Student: The target is release factor glutamine methyltransferase from Pediococcus: MSKTTIEALNWAFLYLKPYEKMGIDDSGAKLLLANMMHWDNTQLVLHYRQNLSPQIWQQFQVNVKRYAKGEPVQYITGQATFYGSQLFVDRRVLIPRFETEELVEWVLKDNDQMVRDVLDLGTGSGAIAIALKKQRQAWQITGSDISQAALEVAKLNVNQQKVDIHLEQSDLFENLGDKRFDVIVCNPPYIAESEKNVMDQSVLTYEPNQALFAKNDGLAIYEKLSQKAEKYLKVGGRLYCEFGYHQKADLSQLFGQKYQVVFKKDVTDHDRMMRAIVNSEGKS

The starting minibinder is: MSRRLIDLLMRILRAMADRVEARMARRAAARGVADPMQTASVRDFELFERLYQALRRLRRERDE

Tutor: Every structure and binding effect here is computed, not measured.

Student: Binder R56, in helix 2, forms salt bridges with target E101 and E105 and rests against V267. Does R56Q render the binder less effective?

Tutor: Yes, far less effective in the prediction, with no reliable bound pose. Neutral glutamine probably cannot replace arginine's attraction to those glutamates.

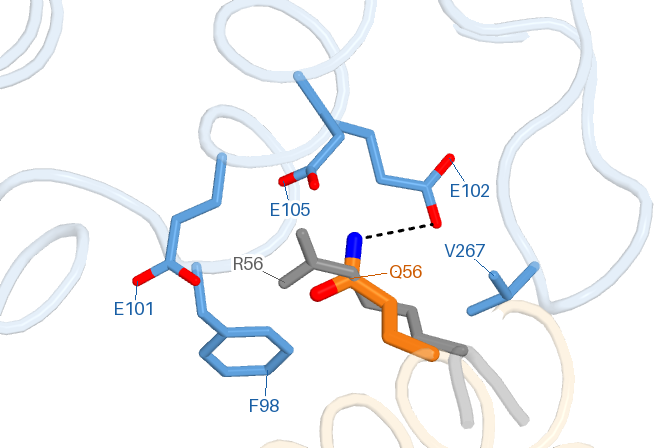
R56Q near target E101, E102 and E105, with the old side chain gray, the new one orange and target residues blue. In every panel, a dashed line is a polar contact in that particular model; the text counts only contacts that most of the models share.

Student: Nearby, binder R59 pairs with target E102 and E105 and touches V267. Is R59E likely to gain or lose affinity?

Tutor: Likely neither; predicted affinity holds. The glutamate still touches V267 but sits near the like-charged E102. Apparently this position's salt bridges are dispensable, and we keep R59.

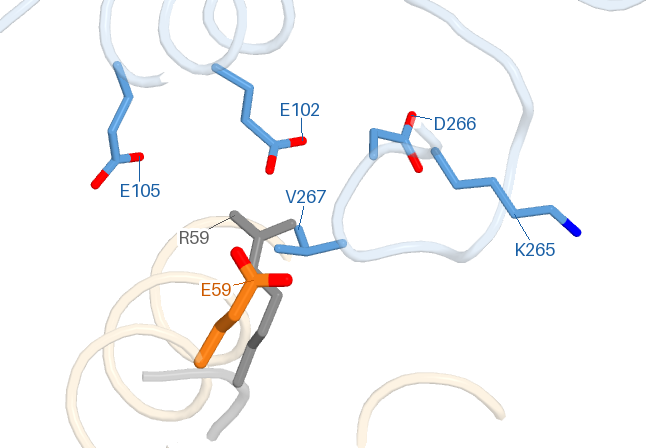
R59E beside target E102, E105 and V267.

Student: Binder V33, in the loop, grazes target V203. Does V33N improve binding?

Tutor: No, predicted binding is much worse, and no dependable pose emerges. So faint a contact doesn't explain the loss.

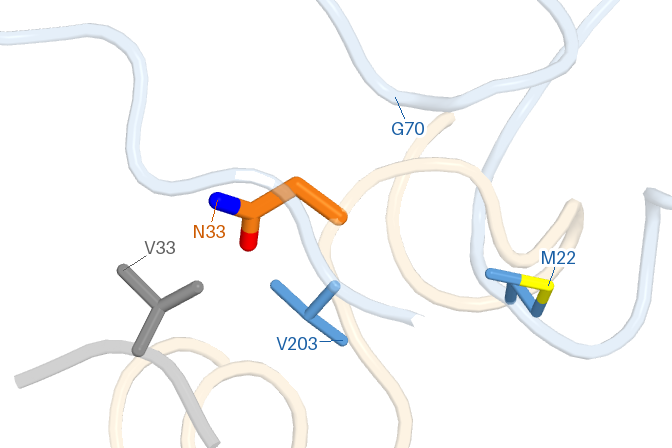
V33N laid onto the earlier pose, near target M22 and V203.

Student: Back to binder R56 and its bridges to target E101 and E105. Does R56K weaken binding?

Tutor: Yes, the prediction is far weaker, without a credible pose. Lysine keeps the charge, so arginine's reach and broad hydrogen-bonding tip probably matter too.

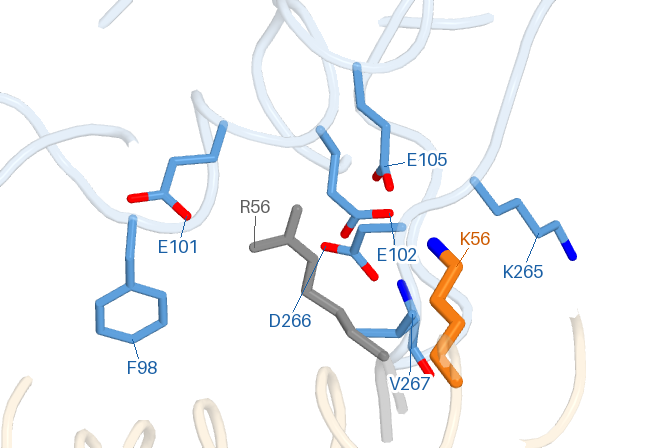
R56K laid onto the earlier pose, near target E101, E102 and E105.

Student: Binder E46, in helix 2, only brushes target L31. Assess whether E46S gains or loses affinity.

Tutor: It likely loses a great deal, and its placement becomes uncertain. Serine may support the helix less well, but the contacts offer little explanation.

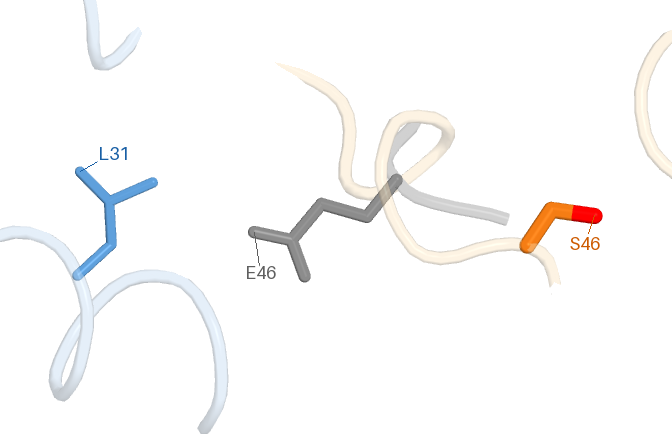
E46S laid onto the earlier pose, near target L31.

Student: Binder E21, in helix 1, lies just within reach of target H270. Does E21L bind better?

Tutor: No, it is predicted to bind far worse, with no trustworthy pose. Perhaps this spot needs a polar group, which leucine lacks.

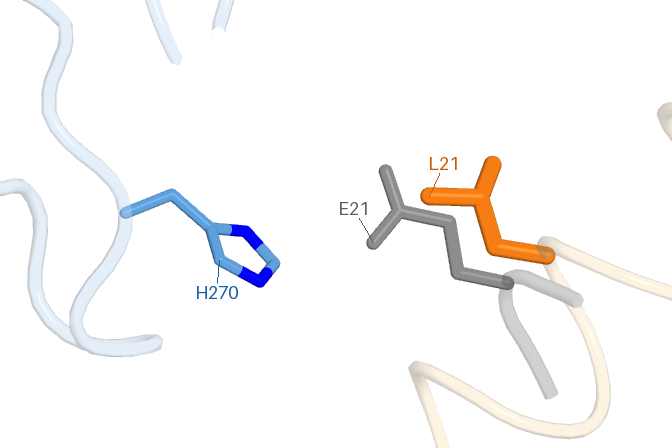
E21L laid onto the earlier pose, near target H270.

Student: Binder F48, in helix 2, leans on target F98. Does F48Y make the binder less effective?

Tutor: No, more effective, by prediction. The ring stays against F98, and the added hydroxyl hydrogen-bonds to target T268, a plausible source of the gain. Binder R14 also gains a salt bridge to target D269, and binder E21 a hydrogen bond to target H270, though binder A40 loses contacts. This becomes the working design.

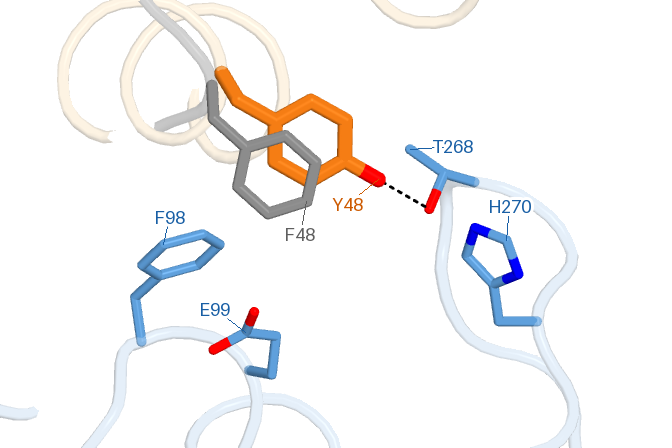
F48Y with target F98, T268 and H270.

Student: Binder F45, a turn earlier, also touches target F98. Should F45Y gain or lose affinity?

Tutor: It is expected to gain. Tyrosine keeps the F98 contact without adding a hydrogen bond, so its own contacts don't explain the improvement. Elsewhere, binder R56 gains a salt bridge to target E102, while binder R31 loses one to target D200. The working design now carries F45Y/F48Y.

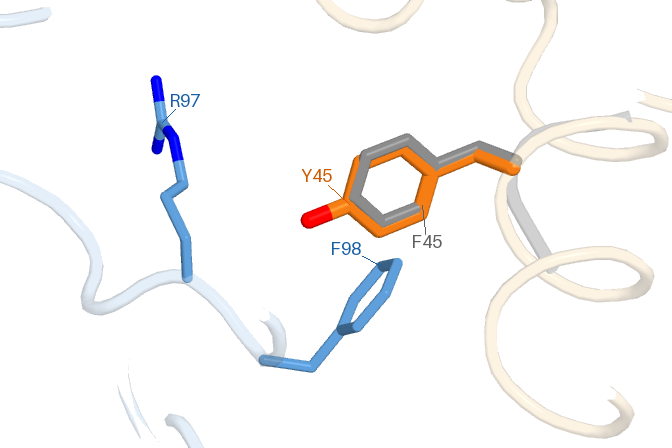
F45Y beside target R97 and F98.

Student: Binder S41, in the loop, sits against target G23. Does S41I help binding?

Tutor: No, modelled binding falls sharply, leaving no convincing pose. Branched isoleucine may be too bulky so near the target's backbone.

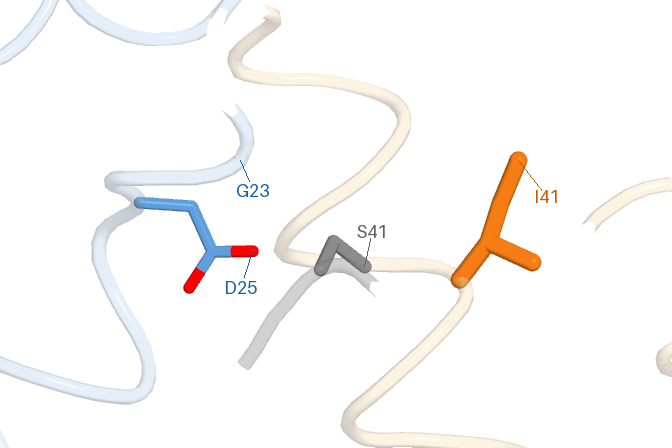
S41I laid onto the earlier pose, near target G23 and D25.

Student: Binder E21 now hydrogen-bonds to target H270. Does E21A impair binding?

Tutor: Yes, severely, in the prediction. The pose shifts, the alanine merely skims target L46, and binder R14 loses its bonds to target T268 and D269. Since leucine also fares badly, glutamate's polar tip may help hold the binder in position.

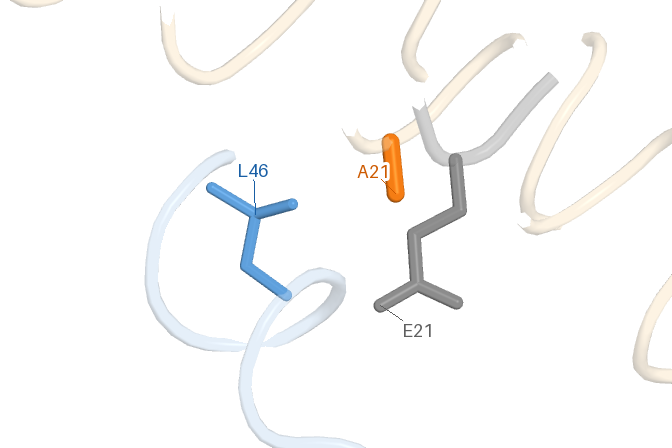
E21A near target L46, with the old binder laid onto the new pose.

Student: Binder R50, in helix 2, hardly reaches target N41. Is R50Y likely to gain or lose affinity?

Tutor: Likely neither; computed affinity is about level. Tyrosine finds no lasting partner, suggesting a peripheral position. R50 stays.

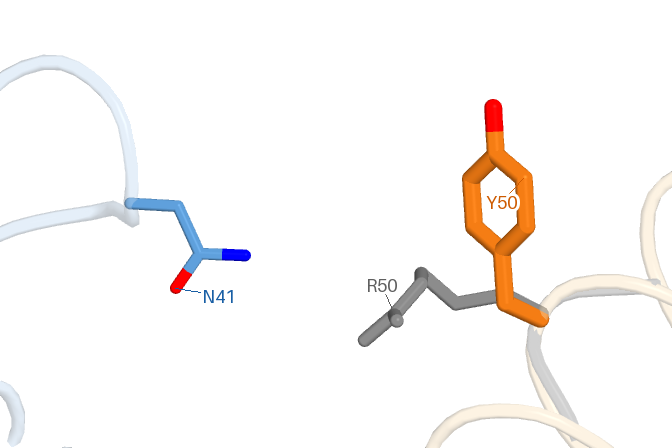
R50Y near target N41.

Student: Binder V42, at the start of helix 2, nestles against target S27 and Y67, with a backbone hydrogen bond to G23. Does V42Y bind better?

Tutor: No, far worse by prediction, and the pose is unresolved. A space that suits valine probably cannot hold a large ring.

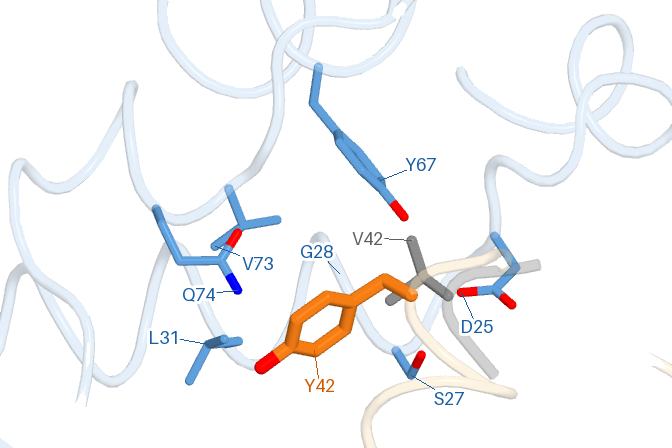
V42Y among target S27, G28, L31 and Y67.

Student: Binder R27, in helix 1, hydrogen-bonds to the backbone of target K21. Does R27D make the binder less effective?

Tutor: No, it is predicted to be about equally effective. Aspartate makes no persistent contact, but binder R31 picks up target M22, perhaps offsetting losses around binder V42, R43 and E46. The working design is unchanged.

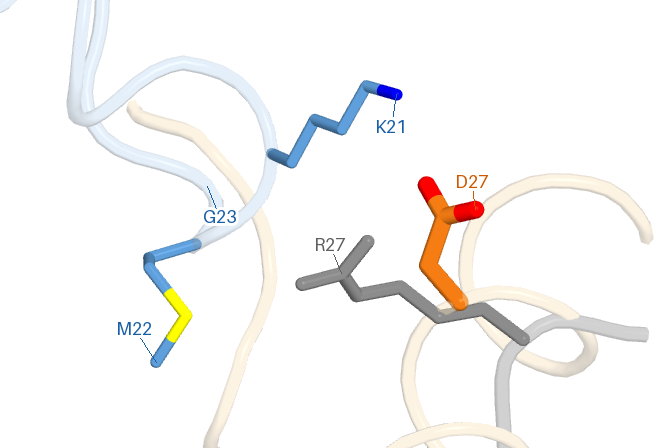
R27D near target K21, M22 and G23.

Student: Binder R31, in the same helix, also bonds to target K21's backbone and touches S202. Assess R31F for affinity.

Tutor: It is likely to lose affinity. Phenylalanine meets target M22 and makes a backbone hydrogen bond with D200, but binder R14 and E21 lose their bonds to target T268, D269 and H270. The new contacts apparently don't repay that rearrangement.

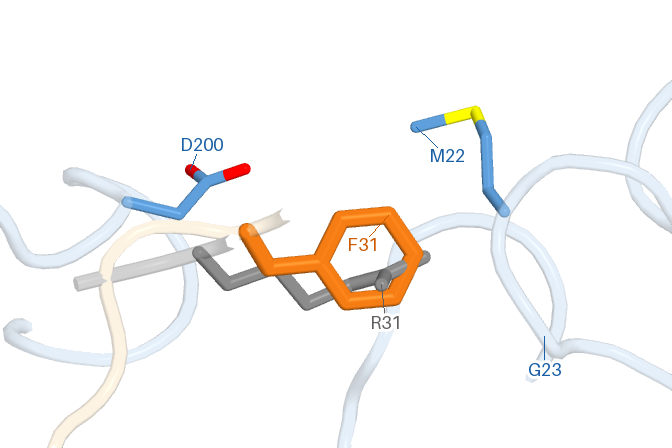
R31F near target M22 and D200, with the old binder laid onto the new pose.

Student: Binder R56 now bridges target E101, E102 and E105, bonds to E101's backbone and touches V267. Does R56H raise binding?

Tutor: No, predicted binding drops steeply. Histidine reaches only E105, through a hydrogen bond. Shorter and mostly neutral, it seems as unable as glutamine or lysine to span this acidic patch.

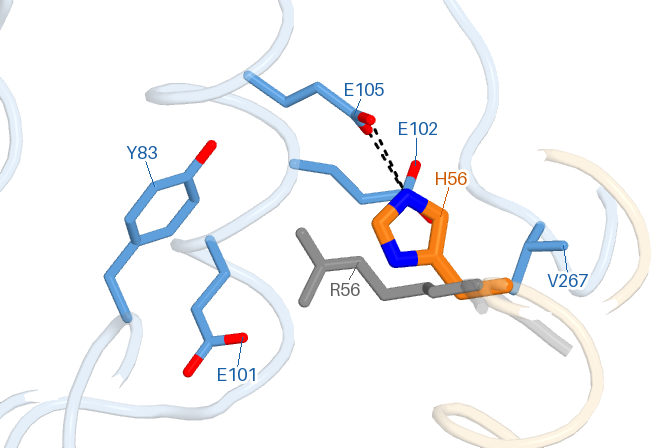
R56H facing target E101, E102, E105 and V267.

Student: Binder E49, in helix 2, lies against target F98. Does E49Q reduce binding?

Tutor: No, expected binding is about the same. Glutamine keeps that contact, so shape probably matters more than charge here. We retain E49.

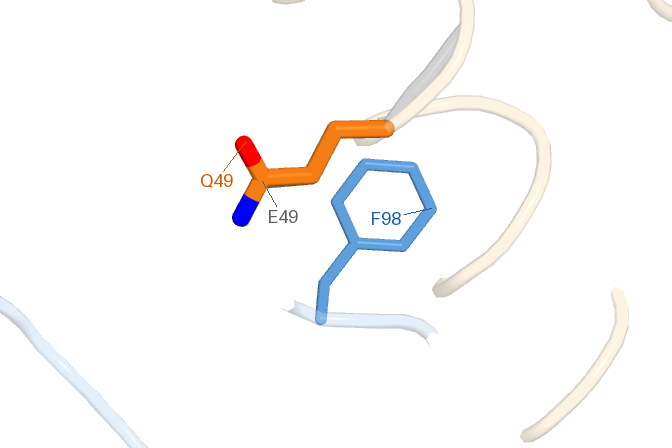
E49Q beside target F98.

Student: Which design comes out best overall?

Tutor: The F45Y/F48Y variant, predicted to bind far better than the start, with a confidently modelled interface: MSRRLIDLLMRILRAMADRVEARMARRAAARGVADPMQTASVRDYELYERLYQALRRLRRERDE

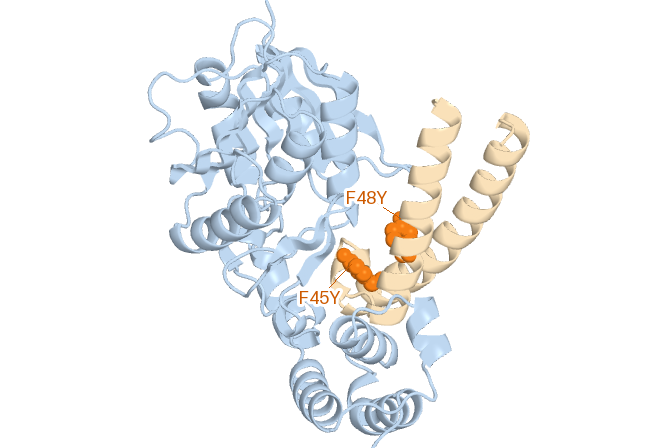
The final complex, with the target pale blue, the binder pale orange and the changed side chains as orange spheres.

Student: What does this target want from a binder?

Tutor: The predictions favor aromatic side chains around target F98. Tyrosine beats phenylalanine at binder positions 45 and 48, the latter also bonding to target T268. Binder Y52, never varied, spans target F98, E102 and the D266 to T268 loop. At binder position 56, they favor arginine facing the target's E101, E102 and E105; even lysine is a poor substitute.

From helix 1, they favor glutamate at 21 for target H270 and arginine over phenylalanine at 31, with the unvaried R14 engaging target D269. Binder positions 41 and 42 appear to need small side chains, so avoid bulk there. Keep binder V33 and E46 too, however modest their contacts look. Binder positions 27, 49, 50 and 59 tolerate the replacements tried, without predicted benefit.